Designing an antibody Fv against a polymerase beta nucleotidyltransferase domain-containing protein from Ignavibacteria

Target sequence: MKDERLNNIVKILIDKLHPKKLILFGSRGKEVASFNSDYDIAVDTNQISIREKRELKEKIDEIIGLHKFDLVFLKEVEKGFADLIQKTGKVIYER

Starting Fv, numbered sequentially along each chain: VH: EVQLQQSGAELVKPGASVKLSCTSSGFDYDLYYMQWVKQRPEEGLEWIGRIFHYTGETKYDPKFQGKATITVDTSSNTAYLQLNSLTSEDTALYYCTRQDILDTYSLDYWGQGTLVTVSA VL: DIQMTQSPASLSASVGETVTITCRASGNIGYQLSWFQQKQGKSPQLLVYSTDNLEDGVPSRFSGSGSGTQYSLKINSLQPEDFGTYYCQHQYGTPLTFGGGTKLEIK

In silico complex, binder last:
């Protein structure tokens, strides 16, 4: 089942961040999804500036509407949390 | 209806090159991997490599570096596998398989296979 | 590179029996293992993804299990249409290597 919002979000992340890896976690990481579910994406990329993050979030906000979206930068979170995401999430993109 | 249509059988001489095609129809997503798999007669499956349709980025098994080149023509939804410097070891059935990265059912689509025969 | 060791290479069984096929990875693959069935003259078809998730349309007599480096496919109550060759494939980073296959034949 195609999710147009998630599809467009992933394109933005790839185009803007050039990530090494994108990981879908939370409820959608098990490939079980419903419409209006929260989106939880982790990204493995170099850190970006606060300005770049704001611009990225503005583009994503135009897409997500009333849905909740959570973006985790793996290099910026505690190692234990990053390791958990990488072990339990679905790797949806890898450069 | 999702379909992967592969090009027809090839009979080629040692040392030549061949370019196989795999055309997707029945879907309009662009976030997918197209992968190529080799199966020699009476042998198992070997992963050759993949291309990410959206970016054109490729990855190969080291065994196929220099042997195989994977490309995509996004306007026709067609992926290609080029095999160079053919030898008898390249005689095999070659499959394409497509994996959409956001498919909630994790459907896996396979082409019918293309037989390449390398004969003197 | 992660290597997949699949066993047995061949297996003879009767309709109604239960069989188990195993794959061992040379490193931890984080549950990212798929099982495929290939009938003679046909393309492979996905049976199980992410260790234990059945592909749509696959009968419930198939089940997958495992963790870390050890994974199994179990087929309960074999049916005539289950005979063929089975492959595992890991999807934990490239190259996405296959196991050597298990040919399941009627006894």
């Amino acid at each position: 089942m195609k999710d147009e919002r998630l599809n467009n979000i992933v394109k933005i992340l790839i185009d803007k961040l050039h990530p090494k890896k994108l990981i879908l976690f939370g409820s959608r990481g098990k490939e079980v999804a419903s419409f209006n579910s929260d989106y939880d994406i982790a990204v493995d990329t170099n850190q970006i500036s606060i300005r770049e993050k704001r611009e990225l979030k503005e583009k994503i906000d135009e897409i997500i509407g009333l849905h909740k979206f959570d973006l985790v930068f793996l290099k910026e979170v505690e190692k234990g949390f990053a390791d958990l995401i990488q072990k339990t999430g679905k790797v949806i993109y890898e450069r | 209806e999702v379909q992967l249509q592969q090009s027809g059988a090839e009979l080629v001489k040692p040392g030549a090159s061949v370019k196989l095609s795999c055309t997707s129809s029945g879907f309009d997503y662009d976030l997918y991997y197209m992968q190529w798999v080799k199966q020699r007669p009476e042998e198992g499956l070997e992963w050759i490599g993949r291309i990410f349709h959206y970016t054109g980025e490729t990855k190969y098994d080291p065994k196929f570096q220099g042997k195989a080149t994977i490309t995509v023509d996004t306007s026709s939804n067609t992926a290609y596998l080029q095999l160079n410097s053919l030898t008898s070891e390249d005689t095999a059935l070659y499959y394409c398989t497509r994996q959409d990265i956001l498919d909630t059912y994790s459907l896996d689509y396979w082409g019918q296979g293309t037989l390449v025969t390398v004969s003197a | 590179d992660i290597q997949m060791t699949q066993s047995p290479a061949s297996l003879s069984a009767s309709v109604g029996e239960t069989v188990t096929i195993t794959c061992r990875a040379s490193g931890n693959i984080g549950y990212q293992l798929s099982w495929f069935q290939q009938k003679q003259g046909k393309s492979p078809q996905l049976l199980v993804y992410s260790t234990d998730n059945l592909e749509d349309g696959v009968p419930s007599r198939f089940s997958g299990s495992g963790s870390g480096t050890q994974y199994s496919l179990k087929i309960n109550s074999l049916q005539p249409e289950d005979f063929g060759t089975y492959y595992c494939q890991h999807q934990y980073g490239t190259p996405l290597t296959f196991g050597g296959g298990t040919k399941l034949e009627i006894k």

All structures and binding changes here come from computer prediction, and none is a laboratory measurement.

Candidate 1. Heavy-chain Y29L and D30S are made together in CDR-H1. Y29 lies against target K2 and hydrogen-bonds to its backbone, while D30 forms a salt bridge with K11 on a target helix. The pair is computed to be strongly unfavorable, so the starting design remains the baseline. No reliable bound arrangement emerges. Serine cannot balance the lysine's charge and leucine lacks tyrosine's hydroxyl, so either loss could contribute.

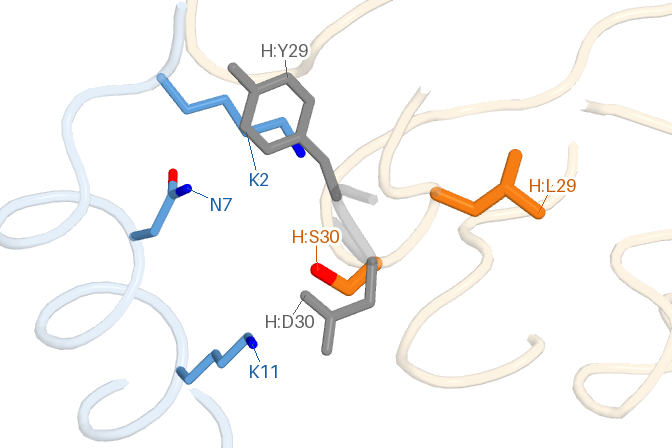
Heavy-chain Y29L and D30S near target K2, N7 and K11, with old side chains gray, new ones orange and target residues blue. These views use one predicted model apiece and draw its polar contacts as dashes; some don't hold up in repeat predictions, and the text doesn't count them.

Candidate 2. Heavy-chain Y29S alone replaces the tyrosine that touches target K2. This is computed to be favorable and becomes the baseline. S29 only grazes target K2 and N7, but neighboring heavy-chain D28 now rests against K2. Removing the ring may let the loop settle closer to the target's N-terminus. Since the tyrosine is dispensable, suspicion in candidate 1 shifts toward D30S, although leucine at 29 could also fit poorly.

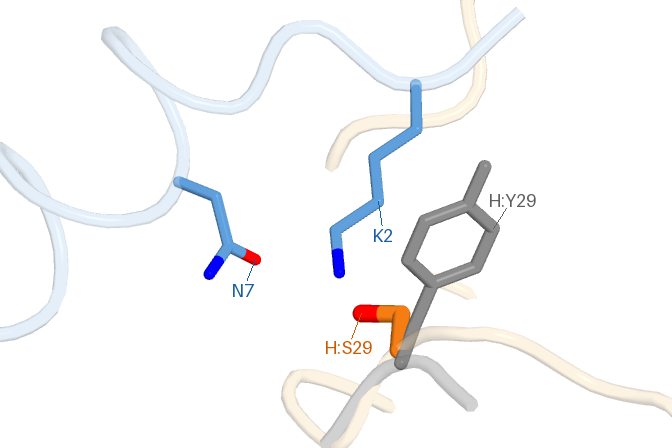
Heavy-chain Y29S beside target K2 and N7.

Candidate 3. The replacements are heavy-chain D28M and Y33D, both in CDR-H1. D28 touches target K2 and hydrogen-bonds to it through its own backbone, and Y33 hydrogen-bonds to the backbone of target E94. The result is computed to be highly unfavorable, and the baseline stands. Neither new residue holds a steady contact, and heavy-chain L102 loses touch with target V10. Aspartate is probably too short to replace the tyrosine's bond and brings negative charge toward a glutamate, though its effect cannot be separated from the methionine's.

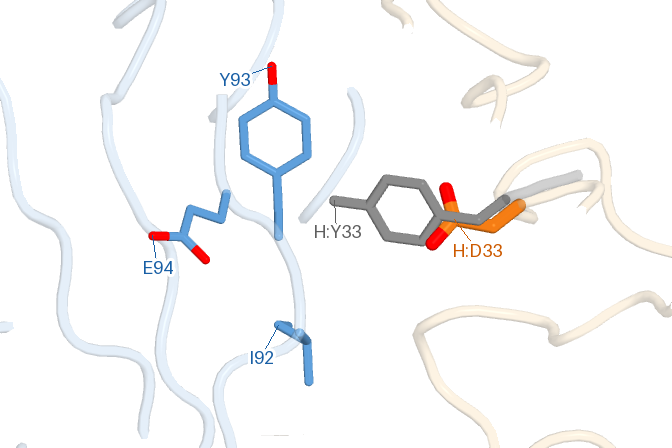
Heavy-chain Y33D with target I92, Y93 and E94.

Candidate 4. Light-chain Q32R changes a CDR-L1 residue that has no steady target contact in the baseline. Its computed effect is neutral, and it is not kept. The arginine reaches the backbone of target Q86 and makes a hydrogen bond. The cost of ordering and desolvating a long, charged side chain may cancel that gain.

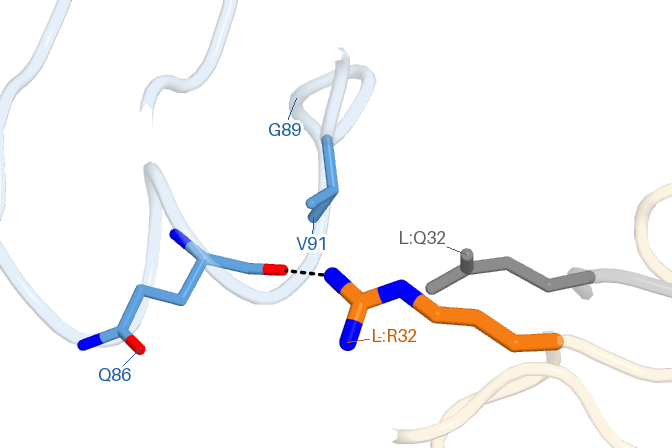
Light-chain Q32R with target Q86, G89 and V91.

Candidate 5. Heavy-chain Y54K in CDR-H2 is paired with heavy-chain S106D in CDR-H3. Y54 covers target K11, I14 and D15 and hydrogen-bonds to D15, whereas S106 just brushes target K90. The combination is computed to be unfavorable and is set aside. K54 forms a salt bridge with D15 but gives up the ring's packing, and D106 finds no lasting partner. One ion pair may be poor compensation for broad coverage of the helix, though the unpaired aspartate could also carry a cost.

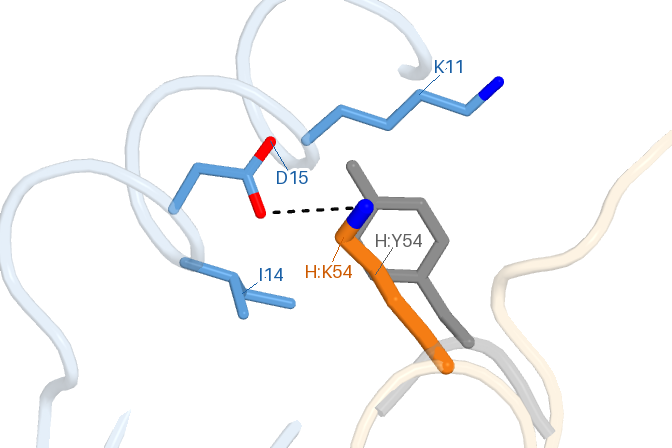
Heavy-chain Y54K with target K11, I14 and D15.

Candidate 6. Heavy-chain D28N swaps an acid for an amide at the residue that meets target K2 through packing and a backbone hydrogen bond. Predicted binding is essentially unchanged, and the baseline keeps D28. N28 has no steady target contact, which suggests that this attachment matters little. It also makes Y33D the likelier problem in candidate 3, without clearing the methionine.

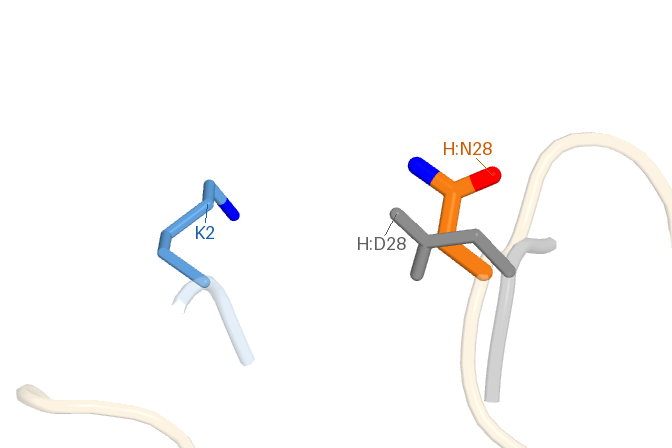
Heavy-chain D28N near target K2.

Candidate 7. Heavy-chain S106T adds a methyl group to the serine that skims target K90. The replacement is computed to be neutral and is not carried forward. T106 makes no persistent contact, so the extra carbon apparently has nothing on the target to pack against.

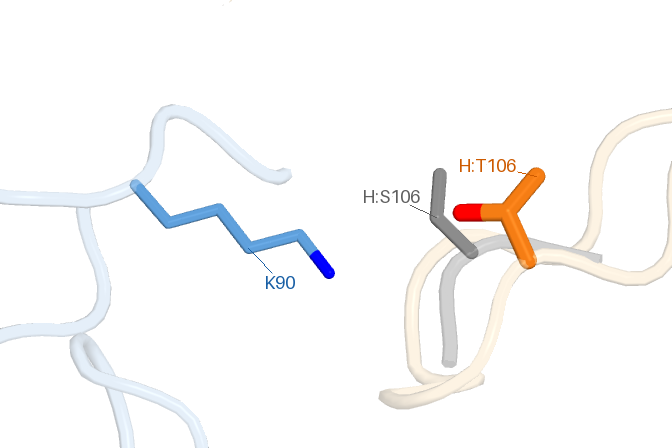
Heavy-chain S106T near target K90.

Candidate 8. Heavy-chain L102N alters a CDR-H3 leucine that nestles against L6, N7 and V10 on the target helix. This one is computed to be unfavorable, and leucine stays. N102 hydrogen-bonds to target N7 and the backbone of D3, and it also touches D3, but the packing on L6 and V10 is gone. Those nonpolar side chains probably need a hydrophobic partner, while the new hydrogen bonds may merely replace bonds to water.

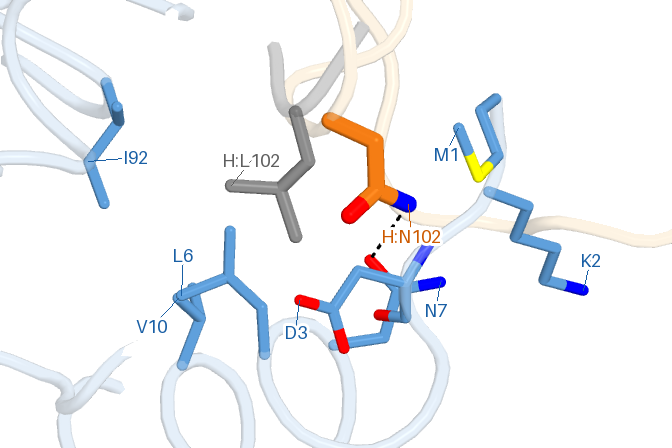
Heavy-chain L102N among target M1, K2, D3, L6, N7, V10 and I92.

Candidate 9. Heavy-chain D28W and Y54Q are combined, changing the aspartate at target K2 and the tyrosine that spans target K11, I14 and D15. Together they are computed to be unfavorable, leaving the baseline as it is. W28 spreads over target K2, D3 and N7, and heavy-chain S29 gains a hydrogen bond to N7. Q54 touches K11 and bonds to its backbone but loses I14 and D15, while heavy-chain L102 slips off target V10. As in candidate 5, reduced helix coverage is a plausible cause, though the tryptophan may also shift the fit.

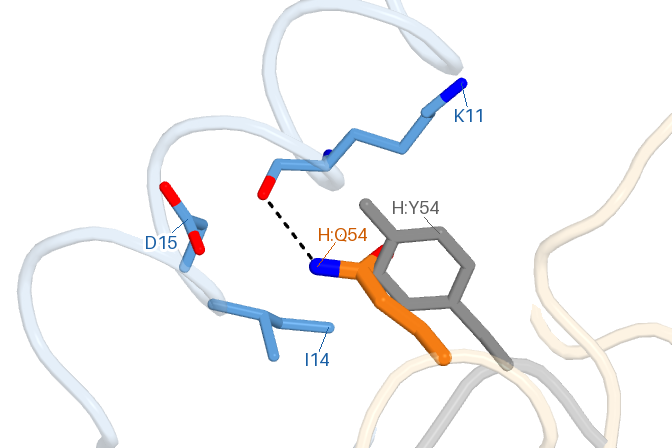
Heavy-chain Y54Q with target K11, I14 and D15.

Candidate 10. Heavy-chain D30L and Y54W change two residues that share target K11. D30 pairs with its charge, and Y54 lies across it while bonding to target D15. Computed to be strongly unfavorable, the pair is dropped. The prediction gives no dependable placement, so new contacts cannot be assigned. Both candidates that remove D30 share this behavior, which points to the salt bridge, but neither isolates it. Tryptophan also lacks the tyrosine's hydroxyl and may be too bulky.

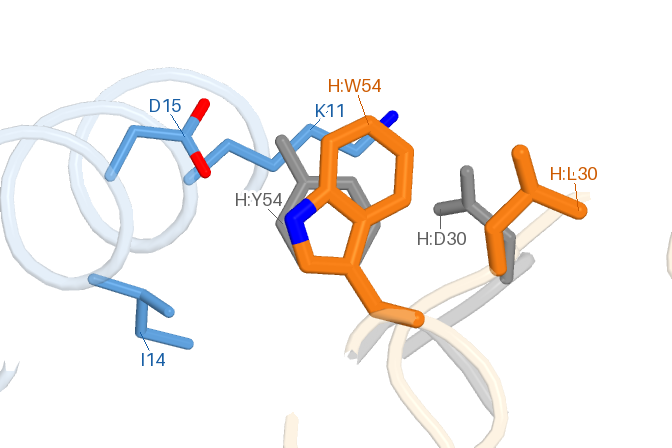
Heavy-chain Y54W and D30L, laid onto the baseline's pose, with target K11, I14 and D15.

Candidate 11. Heavy-chain Y105N and S106A replace adjacent CDR-H3 residues that make only glancing contact with target E31 and K90, respectively. The change is computed to be favorable, and both replacements enter the baseline. N105 hydrogen-bonds to the backbone of target V91 and sits against I92, while A106 has no steady contact. A compact amide seems well suited to the exposed backbone of this strand, although the alanine may help by shaping the loop.

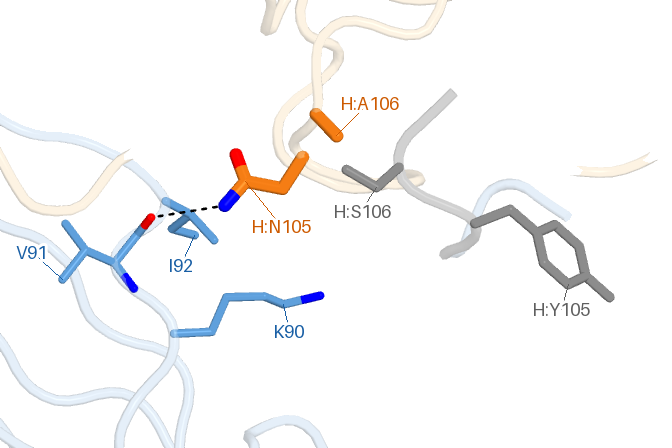
Heavy-chain Y105N and S106A, with the old binder laid onto the new pose, beside target K90, V91 and I92.

Candidate 12. Light-chain N28Q lengthens a CDR-L1 amide that scarcely reaches target K87. The computed outcome is about level with the baseline, which retains N28. The glutamine forms no stable contact, consistent with a position too peripheral for an extra methylene to matter.

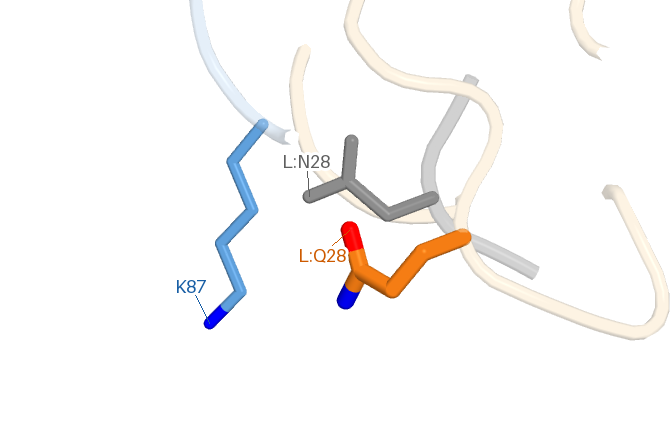
Light-chain N28Q near target K87.

Candidate 13. Heavy-chain E57D in CDR-H2 accompanies the reversal heavy-chain N105Y. E57 hydrogen-bonds to target Y93 and leans on R95, and N105 engages target V91 and I92. These replacements are computed to be unfavorable, and neither is kept. The shorter D57 preserves the Y93 bond but loses R95, and Y105 makes no steady contact. This fits a useful role for asparagine at 105, although the lost R95 contact could explain some or all of the decline.

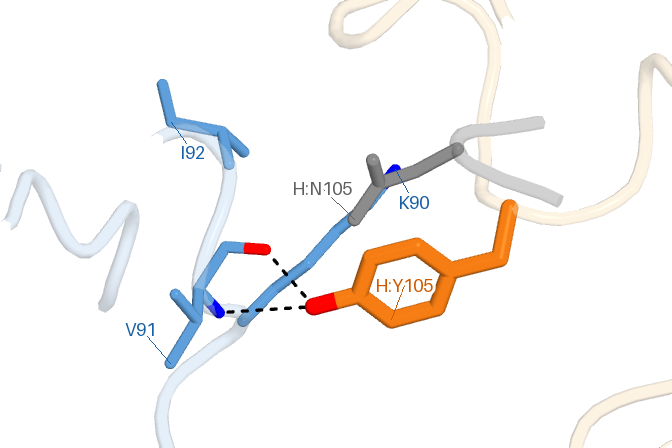
Heavy-chain N105Y with target K90, V91 and I92.

Candidate 14. Heavy-chain L31M in CDR-H1 and I101L in CDR-H3 exchange one hydrophobic side chain for another. L31 fits against target N7, V10 and K11, and I101 against target I92. The pair is computed to be markedly unfavorable, so the baseline holds. No trustworthy binding geometry is found, leaving no contacts to explain the result. Shape may matter closely at one or both sites, since methionine is unbranched and leucine branches farther from the backbone than isoleucine.

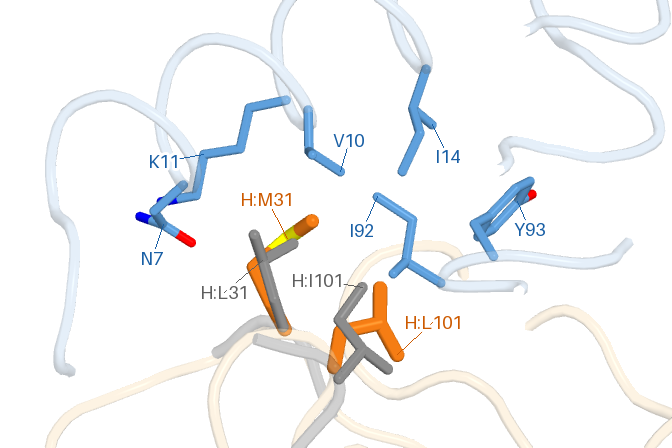
Heavy-chain L31M and I101L with target N7, V10, K11, I14, I92 and Y93.

Candidate 15. Heavy-chain E57H replaces the glutamate that bonds to target Y93 and rests on R95. It is computed to make little difference and is not adopted. Histidine keeps both contacts, suggesting that reach and hydrogen bonding matter more here than negative charge.

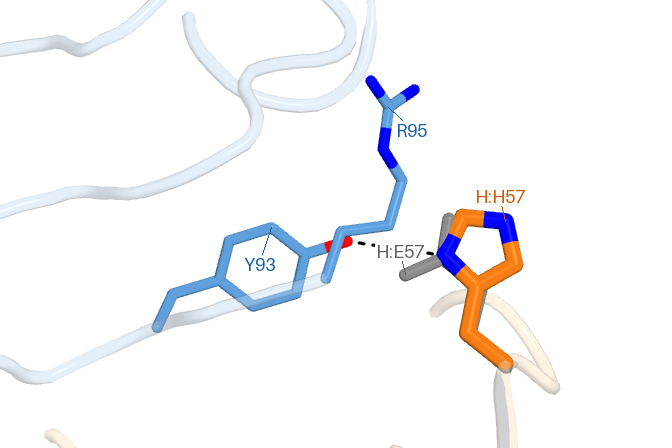
Heavy-chain E57H with target Y93 and R95.

The best design overall is candidate 11, which carries heavy-chain Y29S, Y105N and S106A. Its predicted binding is far more favorable than that of the starting design, with moderate confidence in the modelled interface.

Final sequence: VH: EVQLQQSGAELVKPGASVKLSCTSSGFDSDLYYMQWVKQRPEEGLEWIGRIFHYTGETKYDPKFQGKATITVDTSSNTAYLQLNSLTSEDTALYYCTRQDILDTNALDYWGQGTLVTVSA VL: DIQMTQSPASLSASVGETVTITCRASGNIGYQLSWFQQKQGKSPQLLVYSTDNLEDGVPSRFSGSGSGTQYSLKINSLQPEDFGTYYCQHQYGTPLTFGGGTKLEIK

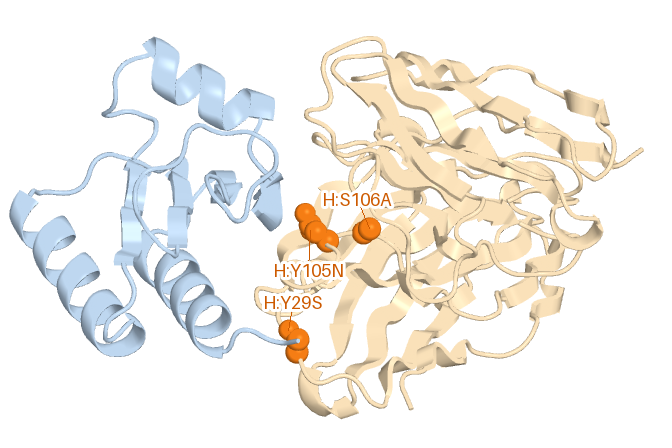
The whole final complex, with the target pale blue, the binder pale orange and the side chains that differ from the start as orange spheres.

The predictions favor a binder that covers both the target's N-terminal helix and its C-terminal strand. On the helix, they favor hydrophobic heavy-chain L102 against target L6 and V10, alongside heavy-chain L31 against N7, V10 and K11. Paired replacements further suggest keeping an acid at heavy-chain 30 for target K11 and a tyrosine at heavy-chain 54 for I14 and D15. Near target K2, serine is preferred to tyrosine at heavy-chain 29.

Along the strand, the favored arrangement has heavy-chain N105 bonding to the target V91 backbone, heavy-chain I101 packing on I92, and heavy-chain Y33 bonding to the E94 backbone. Heavy-chain 57 accepts glutamate or histidine, each reaching target Y93 and R95. In the final model, heavy-chain F52 links target I14 and Y93, and heavy-chain R50 and K59 bond to the backbone of target E94 and R95. Light-chain Q32 engages target V91, while light-chain Y31, S50 and D52 meet target K30, although the value of these contacts is untested.

The predictions argue against trading nonpolar packing on the helix for polar bonds, removing the partner of target K11, or assuming that similar hydrophobic residues are interchangeable. Small changes at heavy-chain 28, heavy-chain 106 and light-chain 28 bring no predicted gain on their own.